# Side-chain replacements in a nanobody against pseudoazurin

The target is pseudoazurin from Pseudomonadota: MKKTLTALAASAALLMLANPAHAAEHVVKMLNNGKEGGMVFEPAYLKVDVGDTVIFEPTNSGHQVRSLAVPEGITPWKSELDKPFTLKVDKEGLYFYDCPPHLMMAMIGIIQAGKATNREAVEKAFKANRGRMMMNGKRADKLLEAIQ

The starting nanobody, numbered sequentially along its chain: QVQLQESGGGLVQPGSSLRLSCAASGFISSDGADHWVRQAPGKGPEWVSIIHSSPGVKNYATSVKGRFSISRDNPSKTLYLQMNSLRPEDSAVYYCARYEEITLSDGQSEVSIYRGQGTQVTVSS

The predicted pose of the binder on its target:
């Protein structure tokens, strides 16, 4: 009689090969006062891997997050005031964002996943908004310079 | 287009109170936030306070918290700053500014920022 050989082994091998993804979870705080001054995302520049998750926490009241420029194929987002927001970083590139009520105080941030594939789009969006920053403009300029 | 006009500034002694007003004309959105910003001679602008269009969310700079109170009268489209216990370091030109958000036909948001010409506050003995 012939053995039914490999079917059971293949099933066990699939279970043994299932590793949890090593995707990281990152927190960006929305603060009234942080290390870089008033009205900040902390950290303001965040390097991540594609597949990672970023959680925006409204640590202080009066904050939200809106995308200003994202990699091609990513849908722009905006959180509700004082609500946490979870971003799944699904594409390589730059994710440039602000807190809209605090744009005039340069409350902005950048997430970089891999290469800066959409750098020109981010620089264009930054230039379009730079004149709206009534204060902290040097802080904003330094953030743009952090892009790798 | 929104236009903003501040009033209520003046010359007062330390410990006095003043109430600033900021009247808006033109169409204003139901979504947004109002700010007070001040600038003293030879200094950069300093944020003072915000009130969001949703009632009850207000924030203040540490330098004015407990002394200043922001409010808004929606029917008259008027923003107020009540300034109590004024100090010489509160002397500045005070500007109101408005952030507005408008939902476009494609569901995306557009942001506009407006500011007034300012009103002078001088606190001096």
């Amino acid at each position: 009689m012939k053995k039914t050989l490999t079917a059971l082994a293949a099933s066990a091998a699939l279970l043994m090969l299932a590793n949890p993804a090593h995707a990281a979870e990152h927190v960006v705080k929305m603060l009234n006062n942080g290390k870089e001054g008033g009205m900040v995302f902390e950290p303001a520049y965040l390097k991540v891997d594609v597949g990672d998750t970023v959680i925006f926490e409204p640590t202080n009241s009066g904050h939200q997050v809106r995308s200003l420029a994202v990699p091609e194929g990513i849908t722009p987002w905006k959180s509700e005031l004082d609500k946490p927001f979870t971003l799944k970083v699904d594409k390589e590139g730059l994710y440039f964002y602000d807190c809209p009520p605090h744009l005039m105080m340069a409350m902005i941030g950048i997430i970089q996943a891999g290469k800066a594939t959409n750098r020109e789009a981010v620089e264009k969006a930054f230039k379009a908004n730079r004149g709206r920053m009534m204060m902290n403009g040097k802080r904003a300029d330094k953030l743009l310079e952090a892009i790798q | 287009q929104v236009q903003l006009q501040e009033s209520g500034g003046g010359l007062v002694q330390p410990g006095s109170s003043l109430r600033l007003s900021c009247a808006a004309s033109g169409f204003i959105s139901s979504d947004g936030a109002d700010h007070w910003v001040r600038q003293a001679p030879g200094k950069g602008p300093e944020w003072v306070s915000i009130i969001h269009s949703s009632p009850g969310v207000k924030n203040y700079a540490t330098s004015v918290k407990g002394r200043f109170s922001i409010s808004r009268d929606n029917p008259s489209k008027t923003l107020y700053l009540q300034m109590n216990s004024l100090r010489p370091e509160d002397s500045a030109v005070y500007y109101c500014a408005r952030y507005e958000e408008i939902t476009l036909s494609d569901g995306q948001s557009e942001v506009s920022i407006y500011r007034g010409q300012g009103t002078q506050v001088t606190v001096s003995s």

All structures and outcomes below are predictions from a structural model, plausible but untested by experiment.

1. The first mutant changes glutamine 108 to arginine in the binder's CDR3, where the glutamine has no lasting contact with the target. The score is essentially unchanged, so the starting design remains the current lead. Arg108 only grazes target Pro76, probably too lightly to matter.

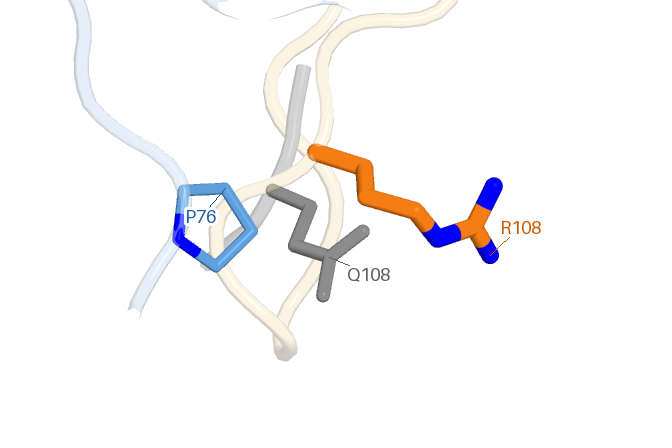
Glutamine 108 to arginine near target Pro76, with the old side chain gray, the new one orange and the target blue. Only one of the repeated predictions is pictured each time, with dashes for its possible hydrogen bonds; some don't hold up in repeat predictions, and the text doesn't count them.

2. This mutant combines valine 57 to isoleucine in CDR2 with isoleucine 113 to valine in CDR3. Val57 skims target Gly62 and Asp82, while Ile113 rests against target Met104 and Arg132. The pair is computed to be neutral and is set aside. Ile57 reaches target Leu81 and Val113 loses Arg132, so a gain may offset a loss.

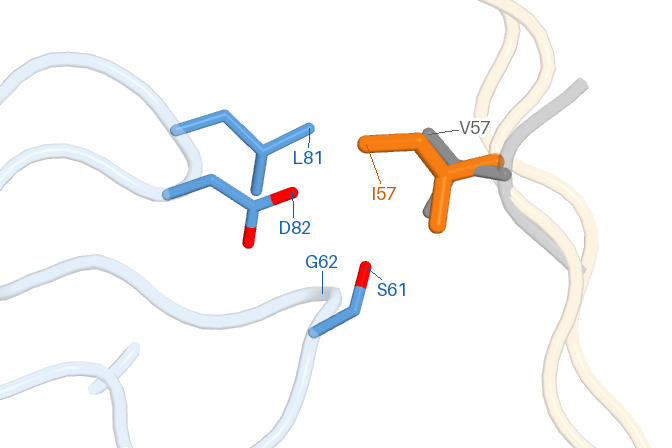
Valine 57 to isoleucine, with target Ser61, Gly62, Leu81 and Asp82.

3. Isoleucine 113 to valine is now made alone, shortening the side chain that meets target Met104 and Arg132. By the score, the mutant is inferior to the current lead. Here Val113 keeps Arg132 but loses Met104, suggesting that valine is too small to span both.

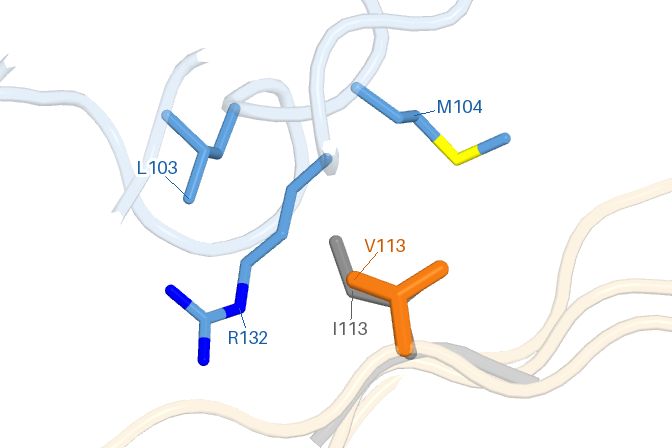
Isoleucine 113 to valine, with target Leu103, Met104 and Arg132.

4. Valine 57 to isoleucine is also made alone, at the position that brushes target Gly62 and Asp82. The replacement is computed to be favorable and enters the current lead. Ile57 settles against target Leu81, where its extra carbon likely buries more nonpolar surface.

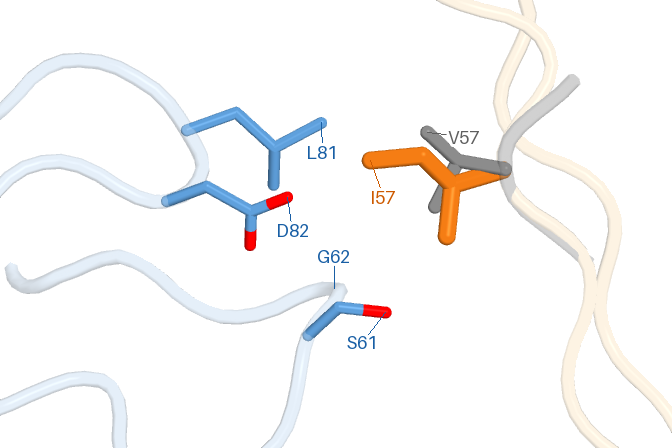
Valine 57 to isoleucine beside target Gly62, Leu81 and Asp82.

5. Two CDR3 replacements come together: glutamine 108 to arginine and valine 111 to threonine. Gln108 has no stable partner, and the Val111 backbone hydrogen-bonds to target Arg132. This mutant is superior by the score, and both changes carry forward. Thr111 keeps the backbone bond and adds a hydrogen bond to target Arg66, while Arg108 makes no lasting contact. The new hydroxyl, on a side chain of valine's shape, is the likelier cause, though it is never tested alone.

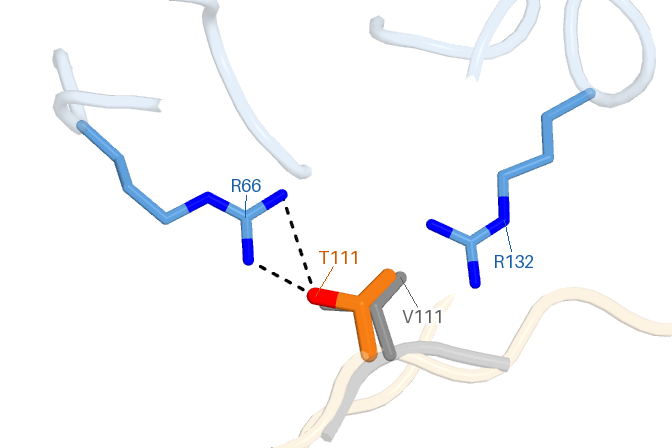
Valine 111 to threonine, with target Arg66 and Arg132.

6. Tyrosine 99 to threonine removes a CDR3 ring that lies against target Pro100 and Pro101. The score stays about level, and the current lead is kept. Thr99 contacts target Met104, and binder His35 loses its hydrogen bond to the target Pro101 backbone. New contacts, including a hydrogen bond from binder Asn59 to target Asn32, may compensate.

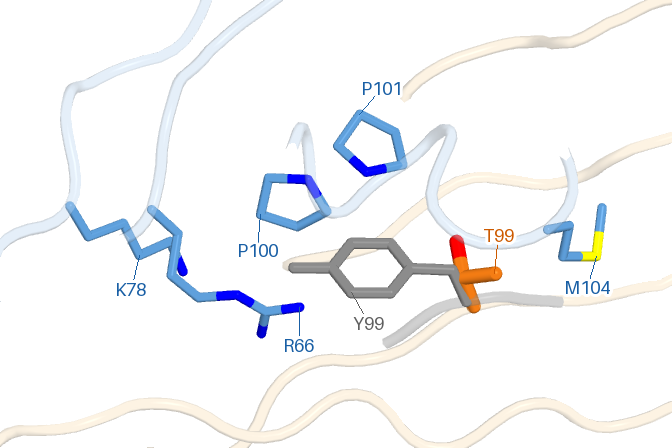
Tyrosine 99 to threonine, with target Pro100, Pro101 and Met104.

7. Histidine 35 to leucine alters a CDR1 residue that hydrogen-bonds to the target Pro101 backbone and touches target Met104 and Met105. The change is computed to be strongly unfavorable. Leu35 still meets both methionines but cannot form the bond. Since mutant 6 loses that bond without penalty, histidine's flat shape and polarity probably matter as well.

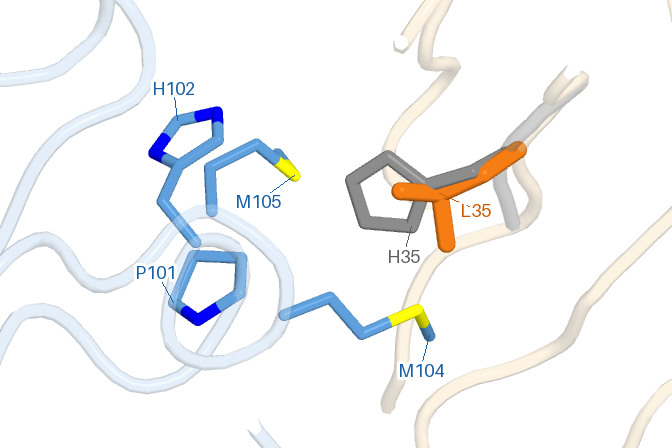
Histidine 35 to leucine, with target Pro101, His102, Met104 and Met105.

8. Histidine 52 to phenylalanine in CDR2 accompanies tyrosine 99 to aspartate. His52 contacts target Gly62, Leu81 and Pro101 and hydrogen-bonds to the Gly62 backbone; Tyr99 covers target Pro100 and Pro101. By the score, the result is far inferior. Phe52 keeps the packing without the bond, Asp99 scarcely reaches Pro101, and binder His35 loses its hydrogen bond. A charge beside nonpolar prolines may be costly, but the two effects cannot be separated.

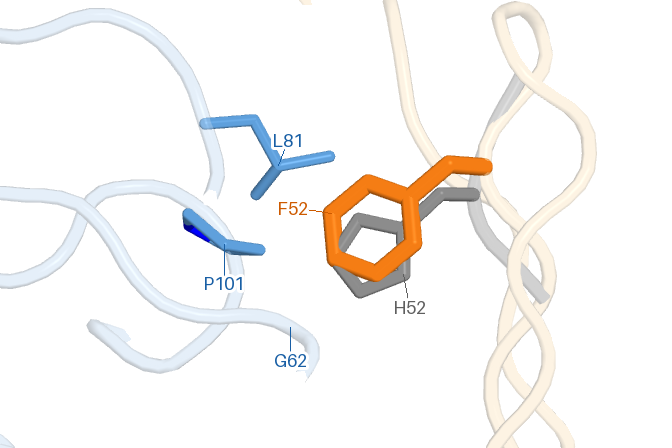
Histidine 52 to phenylalanine, with target Gly62, Leu81 and Pro101.

9. In CDR3, alanine 97 to asparagine is paired with glutamate 101 to aspartate. Ala97 touches target Met104, and Glu101 forms salt bridges with target Arg66 and Lys78. The computed effect is negligible, and neither is adopted. Asn97 still meets Met104 and Asp101 keeps both bridges, which likely explains the tolerance.

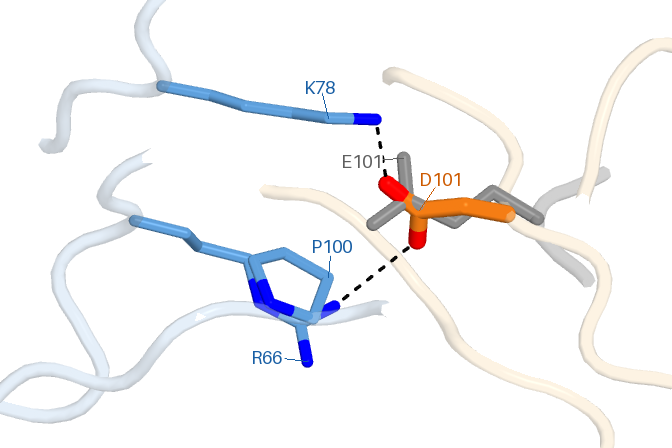
Glutamate 101 to aspartate, with target Arg66, Lys78 and Pro100.

10. Isoleucine 113 to leucine moves the branch point of the side chain resting on target Met104 and Arg132. The mutant scores on a par with the current lead, which stands. Leu113 shifts to target Met134, while binder Glu110 gains a salt bridge to Arg132 and binder Thr111 meets target Leu103. One set of contacts seems to substitute for another.

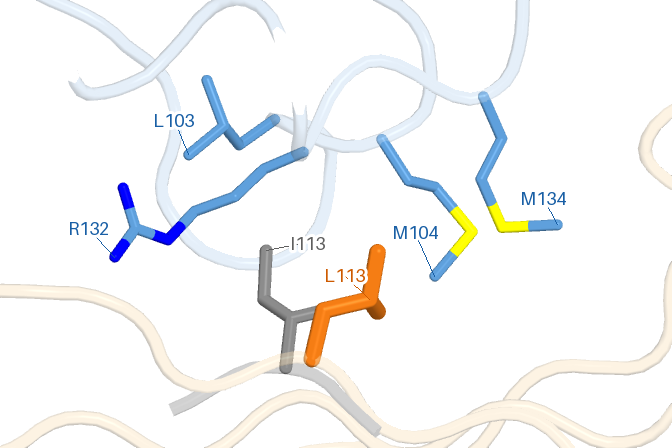
Isoleucine 113 to leucine, with target Leu103, Met104, Arg132 and Met134.

11. Isoleucine 57 to proline changes a CDR2 contact with target Leu81. This is computed to be unfavorable. Pro57 still touches Leu81, so the contacts do not explain the result; proline's rigid backbone may suit the loop poorly.

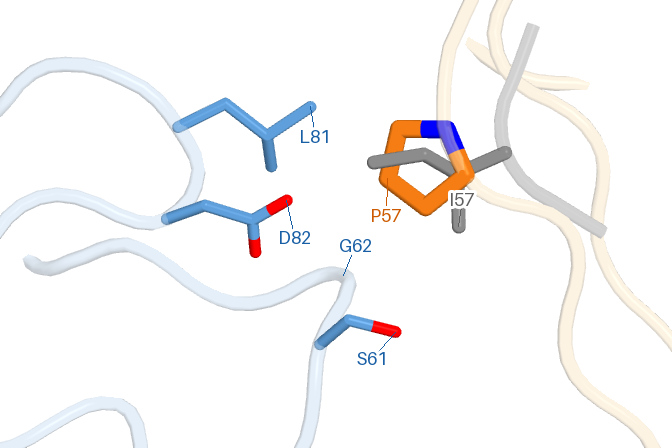
Isoleucine 57 to proline, with target Ser61, Gly62, Leu81 and Asp82.

12. Aspartate 31 to tyrosine replaces a CDR1 residue that forms a salt bridge with target Lys78. The score hardly moves, and Asp31 stays. Tyr31 finds no steady partner, so the bridge appears dispensable, perhaps because binder Glu101 also pairs with Lys78.

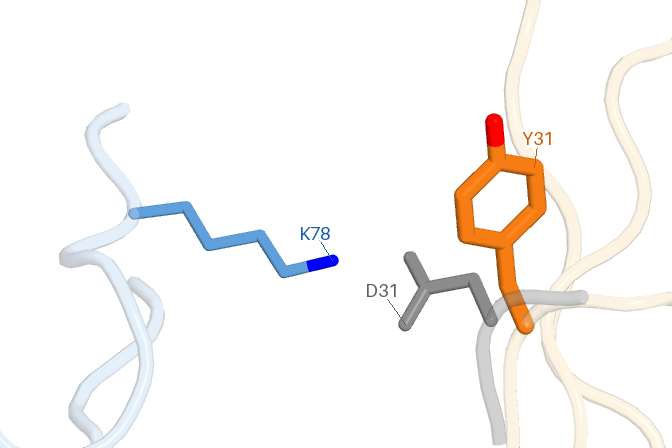
Aspartate 31 to tyrosine, with target Lys78.

13. Proline 55 to phenylalanine and isoleucine 57 to glutamine alter two CDR2 residues that both lean on target Leu81. Together they are inferior by the score. Phe55 has no lasting target contact, and Gln57 hydrogen-bonds to target Asp82 instead. That bond apparently does not repay the lost nonpolar packing, though neither replacement is isolated.

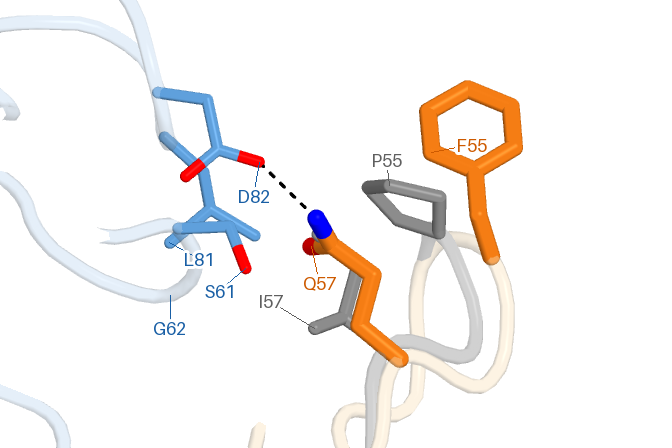
Isoleucine 57 to glutamine and proline 55 to phenylalanine, with target Gly62, Leu81 and Asp82.

14. Alanine 33 to valine enlarges a CDR1 residue that only just reaches target Pro101. Computed to be favorable, this mutant becomes the current lead. Val33 now presses on Pro101, as does binder Ile50, and binder Tyr99 gains target Leu103. Closer nonpolar packing around the proline likely outweighs the losses, which include a hydrogen bond from binder Asn59 to the target Ser61 backbone.

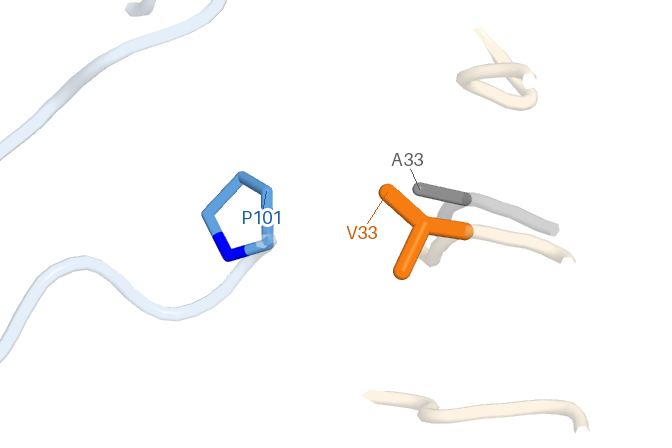
Alanine 33 to valine, with target Pro101.

15. Histidine 35 to phenylalanine is combined with tyrosine 99 to methionine. His35 bonds to the target Pro101 backbone and touches target Met104 and Met105. Tyr99 now lies against target Leu103, Met104 and Arg132, hydrogen-bonding to the Arg132 backbone. The pair is computed to be highly unfavorable. Phe35 retains only Met104, Met99 sits on target Pro100 and Pro101, and binder Pro55 and Ile57 lose target Leu81. Losing both hydrogen bonds and disturbing CDR2 may account for this, with each replacement's share unknown.

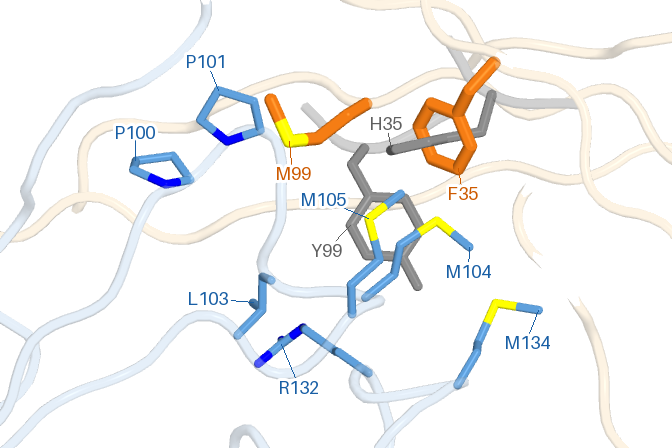
Tyrosine 99 to methionine and histidine 35 to phenylalanine, with target Pro100, Pro101, Leu103, Met104, Met105 and Arg132.

The best design is mutant 14, far superior to the start by the score and with a confidently predicted interface. It carries alanine 33 to valine, valine 57 to isoleucine, glutamine 108 to arginine and valine 111 to threonine.

Its sequence is: QVQLQESGGGLVQPGSSLRLSCAASGFISSDGVDHWVRQAPGKGPEWVSIIHSSPGIKNYATSVKGRFSISRDNPSKTLYLQMNSLRPEDSAVYYCARYEEITLSDGRSETSIYRGQGTQVTVSS

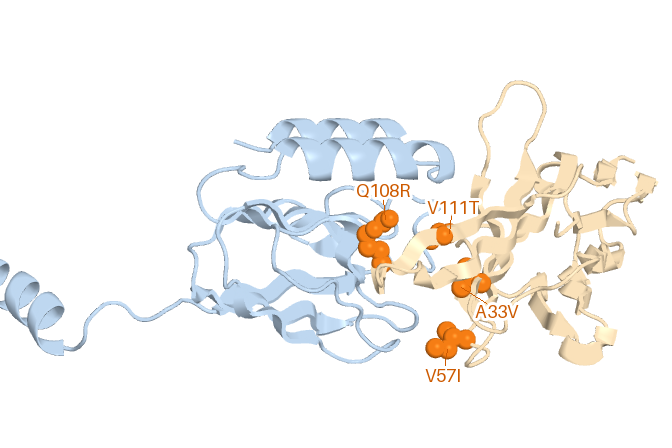
The final complex, with the target pale blue, the binder pale orange and the side chains that differ from the start as orange spheres.

Against this target, the predictions favor close nonpolar packing from modestly enlarged side chains: binder Val33 on target Pro101, and binder Ile57, alongside Pro55, on target Leu81. The binder's framework residues Val37, Trp47 and Arg115 cover target methionines, though they are never varied. Histidine is preferred at binder position 35, where it combines methionine packing with a bond to the target backbone. Near target Arg66 and Lys78, the predictions suit an acidic side chain of either length at binder position 101 and probably a hydroxyl at 111.

The binder changes to avoid are leucine at 35, proline at 57 and valine at 113. Also disfavored, though tested only in pairs, are phenylalanine at 35 with methionine at 99, phenylalanine at 52 with aspartate at 99, and phenylalanine at 55 with glutamine at 57.